Substitutions in a nanobody designed against the FAD assembly factor SdhE

The target was SdhE from Alphaproteobacteria: MTNKEILKKQIIYRSTHRGTKEMDLLLGNFVKKNIGKFTDSELKDLENLLEIDDEILLKWFFGKNNKNLVPLSKISKMFKEFKS

The starting nanobody (VHH) had 123 residues: EVQLLESGGGEVQPGGSLRLSCAASGFAISSRATSWYRQAPGKQREWVSTILRSGQTLYAESVKGRFTISRDNAKNTLYLQMSSLRAEDTAVYYCATVMILRGGGYGGRHKYWGQGTLVTVKP

Predicted complex (target, then binder):
């Protein structure tokens, strides 16, 4: 198993085992649908997104105040626009 | 075992500055995101700032431009430099991190908190 394959499995696990049902489904579905096409730099951006606490991610995702709560990247933009 | 110990709180005049420290043990401070939270009397605990593994920093709007989060990897310590302090910044400040532990279902994430350090901005 390659290092990239190991990383993707870890990312899928972290996305689906966060401890809030809403974010597990939302982020987990986003990751499963899109992870196969991500570049190495996009996977790094995704890891940074996963480090953010669910209370902050939920406030950012559903709230109107998007400033500074989440690092701006292609990945965070894709996730914000994701419909599950 | 993961432990976090805050220090540096105290009384300060409005407009003043304080630097909070959070000594970490049981993990390398650079190996995961670490955060500051605060809880004012009678209010819910609120997020203040986070430094990610990458070193990227995030701030709540209420503190942006006044507070700076940083870390010293050699000392294994997280810092919060607070300036232009206001009465509404009075709170117990906590550092926190999340560990991924082996477990089933929605388990595996465990949030560790320090004991807190009190910051009082006098009127």
């Amino acid at each position: 198993m390659t290092n990239k394959e190991i990383l993707k499995k870890q990312i899928i696990y972290r996305s689906t085992h966060r401890g809030t049902k809403e974010m597990d489904l939302l982020l987990g579905n986003f990751v499963k649908k899109n992870i196969g096409k991500f570049t190495d730099s996009e996977l790094k951006d995704l890891e940074n997104l996963l480090e953010i606490d669910d209370e902050i991610l939920l406030k950012w995702f559903f709230g109107k105040n998007n400033k500074n709560l989440v690092p701006l990247s292609k990945i965070s933009k894709m996730f914000k626009e994701f419909k599950s | 075992e993961v432990q976090l110990l805050e220090s540096g709180g105290g009384e300060v005049q409005p407009g003043g500055s304080l630097r909070l420290s959070c000594a970490a043990s049981g993990f390398a401070i650079s190996s995961r995101a670490t955060s500051w939270y605060r809880q004012a009397p009678g209010k819910q605990r609120e997020w203040v700032s986070t430094i990610l593994r990458s070193g990227q920093t995030l701030y709540a709007e209420s503190v942006k431009g006044r507070f700076t989060i940083s870390r010293d990897n050699a000392k294994n310590t997280l810092y919060l430099q607070m300036s232009s302090l206001r009465a509404e910044d009075t709170a117990v400040y906590y550092c926190a991190t999340v560990m991924i532990l082996r477990g089933g279902g929605y388990g595996g994430r465990h949030k560790y908190w320090g004991q807190g350090t009190l910051v009082t901005v006098k009127p």

All structures and outcomes here were computed predictions, not measurements. Numbering runs sequentially along each chain and follows no antibody scheme.

The site combined an acidic stretch of the target (E47, E51, D53), a basic side (R14, R18) and a hydrophobic patch (I52, I56, L69, P71). In the starting binder, R53 of CDR2 formed salt bridges with target E47 and E51, while framework Y37 and K111 of CDR3 engaged target D53. Binder W47, Q56 and L58 covered the hydrophobic patch. Each trial altered the best design so far, the incumbent, and was compared with it.

The first trial was R109W in CDR3. The arginine had lain against target R18, despite their like charges, and hydrogen bonded to its backbone. Predicted binding was reduced. The variant could not be placed reliably on the target, so losing that hydrogen bond is only a possible explanation.

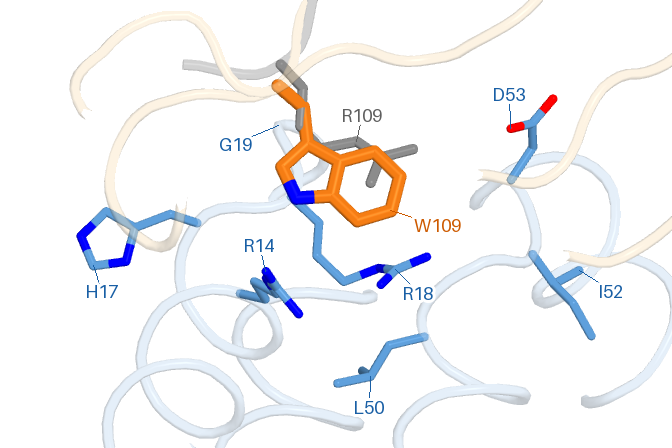
R109W near target R14, H17, R18 and G19, with the old side chain gray, the new one orange and target residues blue. Here and below, any dashes link polar atoms that lie close in one sampled model; the text goes by what most predictions agree on, which may be fewer bonds.

Next came A33Y in CDR1, where the alanine rested against target E51. The modelled interface deteriorated, and no dependable binding orientation emerged. A tyrosine ring may have needed more room than this position offered.

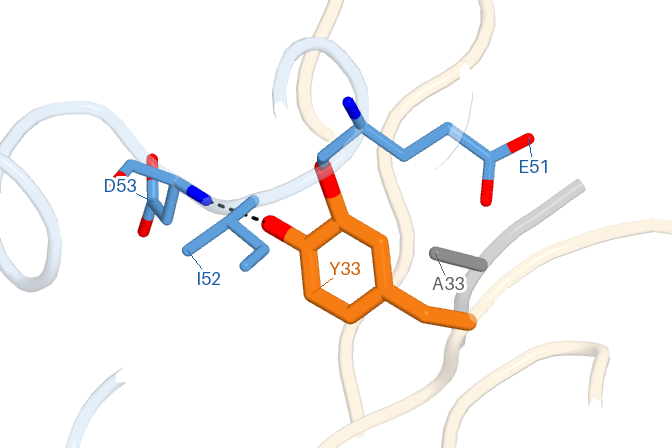
A33Y with target E51, I52 and D53.

L52D changed a CDR2 leucine that only grazed target N48, E51, I52 and P71. This reduced predicted binding and left the arrangement of the complex uncertain. A carboxylate would plausibly be unwelcome beside the target's acidic stretch.

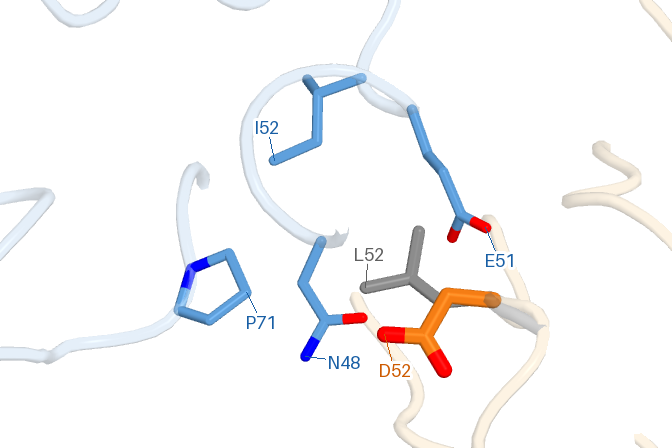
L52D laid onto the earlier design's pose, with target N48, E51, I52 and P71.

G108N added a side chain to a CDR3 glycine that had no consistent contact with the target. The modelled interface improved, and this variant became the incumbent. The binder shifted, with N108 hydrogen bonding to the backbone of target R18 and the backbone of binder G104 bonding to target R14. Binder R109 also drew away from target R18. Both the new bonds and the eased charge repulsion may have helped.

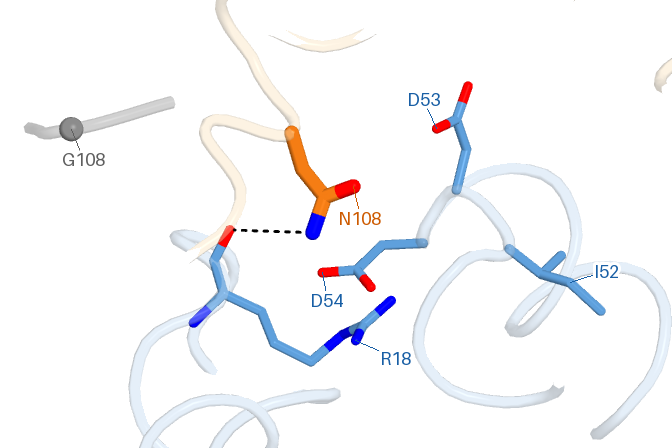
G108N with target R18, I52, D53 and D54, the old binder laid onto the new pose.

A33P replaced the CDR1 alanine, by now only brushing target E51. Predicted binding was improved, so the substitution was carried forward. Proline touched that glutamate just as lightly, and the contacts do not explain the gain. Its compact ring may have steadied the loop without the bulk of tyrosine.

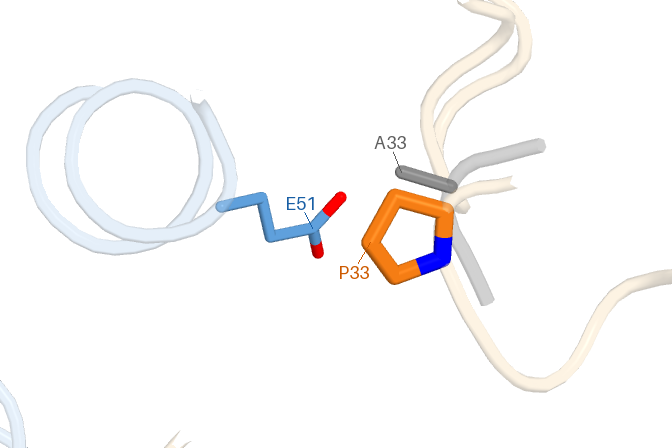
A33P beside target E51.

In CDR2, S54H replaced a serine in faint contact with target N48. Predicted binding was essentially unchanged, and serine stayed. The histidine lay against target N48 and hydrogen bonded to it, but such a bond may do little more than replace one made with water.

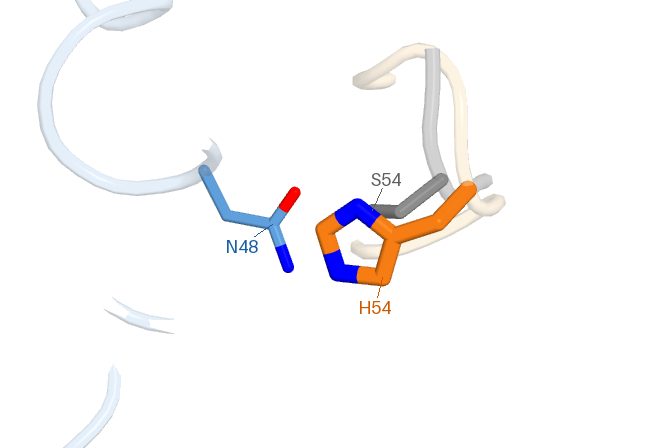
S54H beside target N48.

N108S shortened the asparagine, which in this incumbent hydrogen bonded to target D54 and the R18 backbone and sat against target D53 and D54. The modelled interface held about level, and asparagine was retained. Serine made only glancing contact with those residues, suggesting that the asparagine's particular bonds were dispensable at this stage.

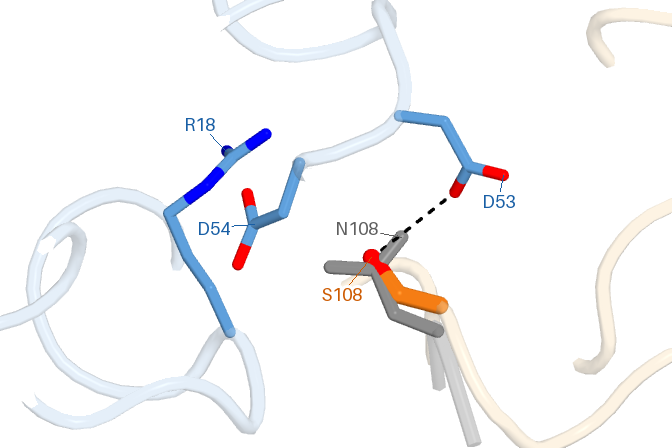
N108S with target R18, D53 and D54.

G104E put a glutamate into CDR3 where the glycine backbone had hydrogen bonded to target R14. The modelled interface deteriorated. The glutamate found no lasting partner and the binder moved: its L52 exchanged target E51 and I52 for P71, while its I100 and Y106 met target R14 and K9, respectively. Glycine may have allowed a loop shape that glutamate could not easily adopt.

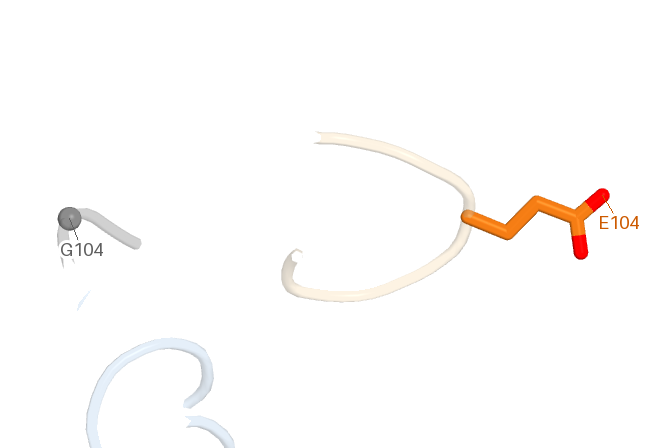
G104E, the old binder laid onto the new pose, with no target residue near enough to draw.

L52H was tried with the leucine now nestled against target E51 and I52. Predicted binding was sharply reduced. Histidine contacted target N48 and E51 and hydrogen bonded to the N48 backbone, but no longer leaned on target I52, and binder W47 lost target L69. A polar bond was apparently poor compensation for hydrophobic contact.

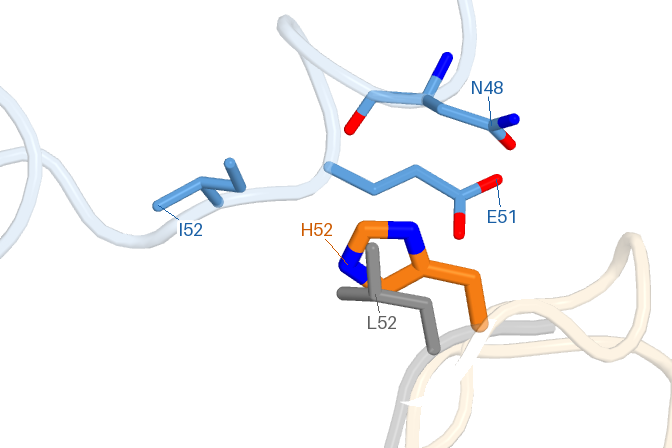
L52H with target N48, E51 and I52.

L52R exchanged the same leucine, against target E51 and I52, for a long, positive side chain. The modelled interface deteriorated badly, leaving no trustworthy placement of the binder. Although the nearby acids might seem to invite arginine, size and hydrophobic fit probably mattered more here.

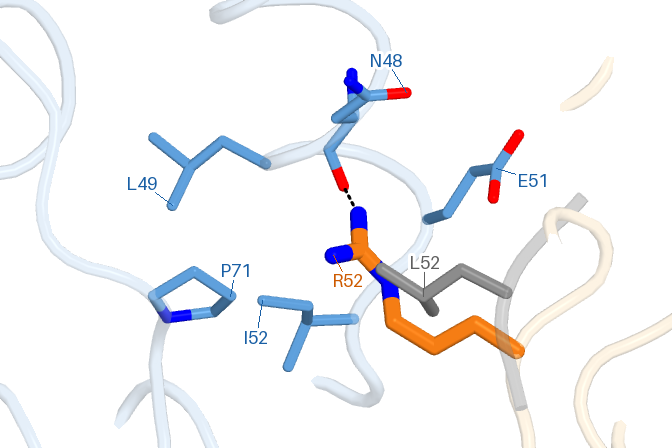
L52R with target N48, L49, E51, I52 and P71.

G107W introduced a large aromatic group at a CDR3 glycine with no stable target contact. Predicted binding was greatly improved, giving a new incumbent. The tryptophan lay across the target loop at H17, R18 and G19. Binder N108 gained a backbone-to-backbone hydrogen bond with target R18 and binder R109 reached target G19, although the backbone of binder R102 lost its bond to target Y13. The broad ring probably covered unused surface and helped settle its neighbours.

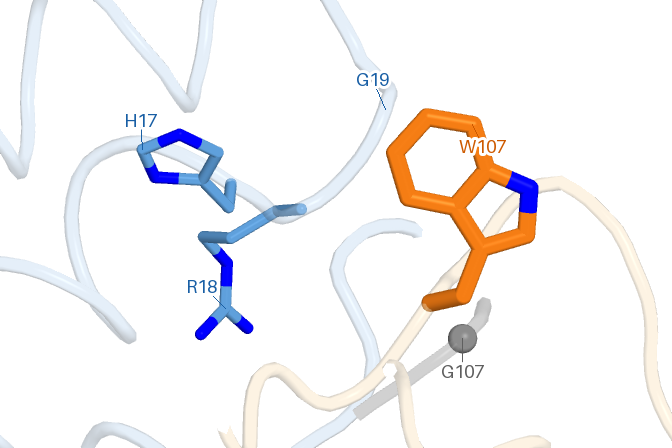
G107W with target H17, R18 and G19.

L52W placed tryptophan in CDR2, where the leucine now contacted target N48 and E51. A large reduction in predicted binding followed, and the geometry of the complex was unresolved. Hydrophobic character alone seemed insufficient, perhaps because the ring was too big for the space.

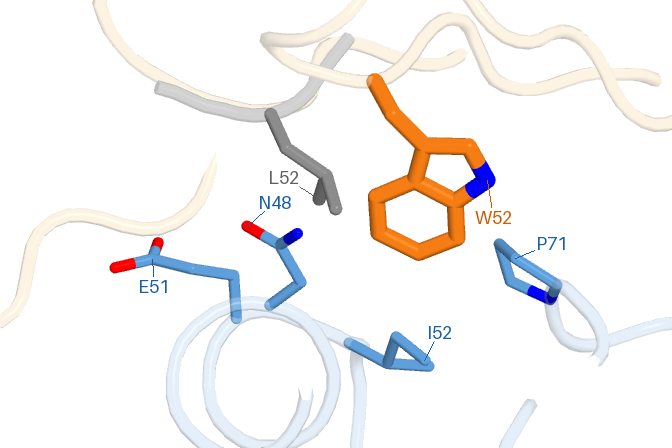
L52W with target N48, E51, I52 and P71.

Y106H put a smaller ring in place of a CDR3 tyrosine that rested on target R14 and E51. The modelled interface deteriorated. Histidine merely skimmed target H17 and R18, and binder W107 lost its packing against both. Binder R53 also lost its salt bridge to target E47, though binder N108 gained contact with target D53. The tyrosine may have braced the residues around it.

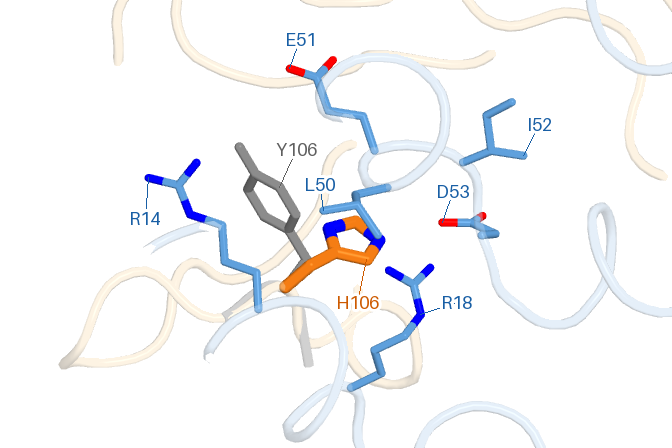
Y106H with target R14, R18, L50, E51, I52 and D53.

N108G restored glycine where the asparagine lay against target D54 and hydrogen bonded to the backbones of target D54 and R18. Predicted binding was markedly reduced. The bond to target R18 survived, but the D54 contacts disappeared and binder W107 parted from target H17. Since serine had been tolerated, albeit before G107W, glycine's flexibility may have mattered as much as the missing amide.

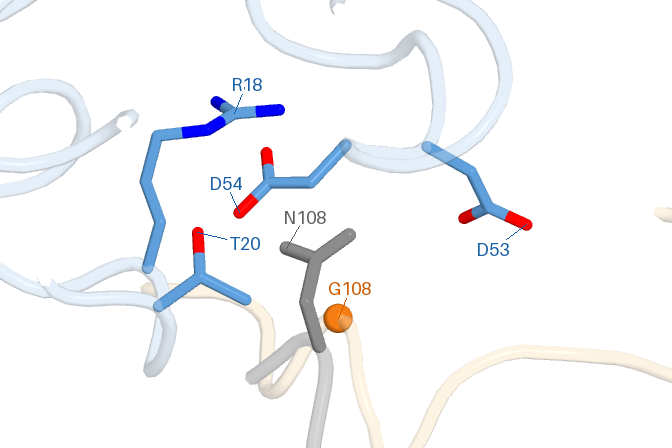
N108G with target R18, T20, D53 and D54.

R53H altered the CDR2 arginine that lay along target E51 and formed salt bridges with it and E47, close to the positive target R14. The modelled interface deteriorated severely. Histidine kept only a hydrogen bond from its backbone to target E51, while binder G104 picked up one to target R14. Being shorter and mostly neutral, histidine probably could not replace the charge pairing.

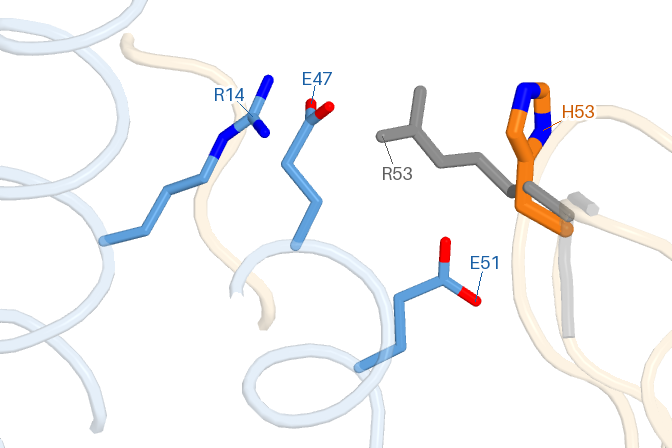
R53H with target R14, E47 and E51.

R109K swapped one positive residue for another at a position now touching target G19. There was no appreciable change in predicted binding, and the incumbent stood. Lysine made the same contact, so arginine's guanidinium group appeared unnecessary here.

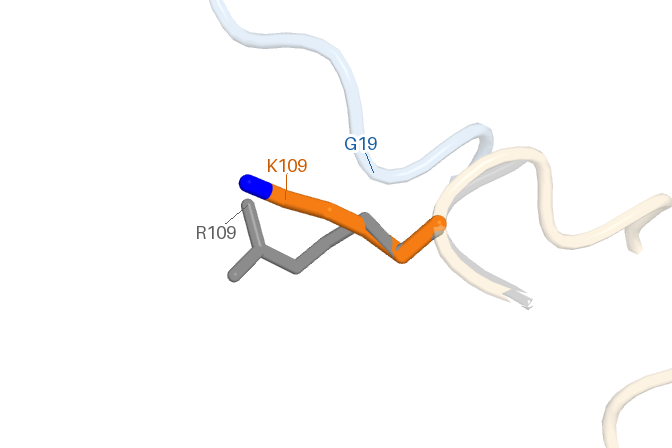
R109K beside target G19.

Y106A removed the ring that lay against target R14 and E51. Predicted binding was reduced. Alanine scarcely reached target H17, binder W107 came off target R18 and G19, and binder S54 lost a hydrogen bond it had by then formed with target N48. As with histidine, the losses spread to other residues, consistent with a supporting role for tyrosine.

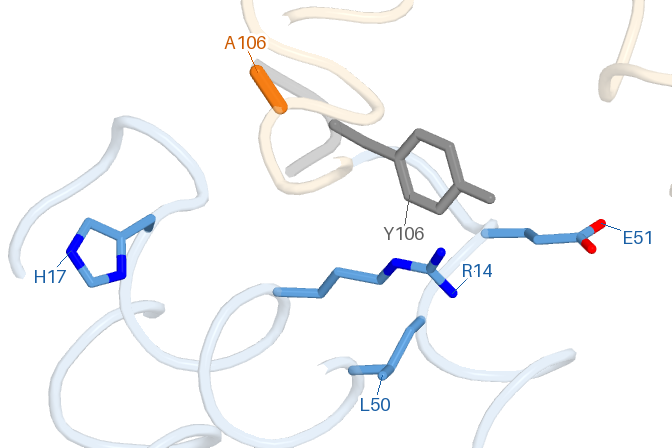
Y106A with target R14, H17, L50 and E51.

The best design carried A33P, G107W and G108N, with a confidently modelled interface and predicted binding greatly improved over the start: EVQLLESGGGEVQPGGSLRLSCAASGFAISSRPTSWYRQAPGKQREWVSTILRSGQTLYAESVKGRFTISRDNAKNTLYLQMSSLRAEDTAVYYCATVMILRGGGYWNRHKYWGQGTLVTVKP

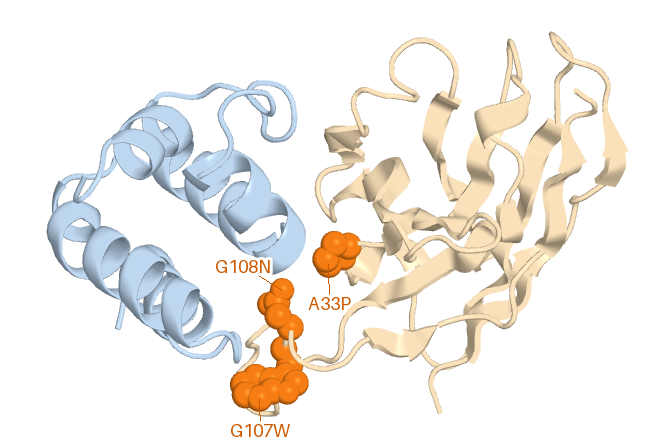
The final complex, with the target pale blue, the binder pale orange and side chains that differ from the start shown as orange spheres.

Against this target, the predictions favored positive side chains facing the acidic stretch, above all binder R53 at target E47 and E51. Next to it, binder position 52 preferred the medium-sized, nonpolar leucine to every charged or aromatic replacement tried. Binder Y37 and K111 at target D53, and binder W47, Q56 and L58 on the hydrophobic patch, featured in both the starting and final interfaces but were never varied.

In CDR3, the predictions favored tyrosine at 106 against target R14 and E51, tryptophan at 107 over the target's H17 to G19 loop, and a small polar residue such as asparagine at 108 near target D54. Proline was preferred at binder position 33, while serine or histidine served at 54 and arginine or lysine at 109. The binder changes they argued against were bulky aromatics at 33 or 109, histidine at 53, glutamate for the glycine at 104, smaller residues at 106, and glycine at 107 or 108.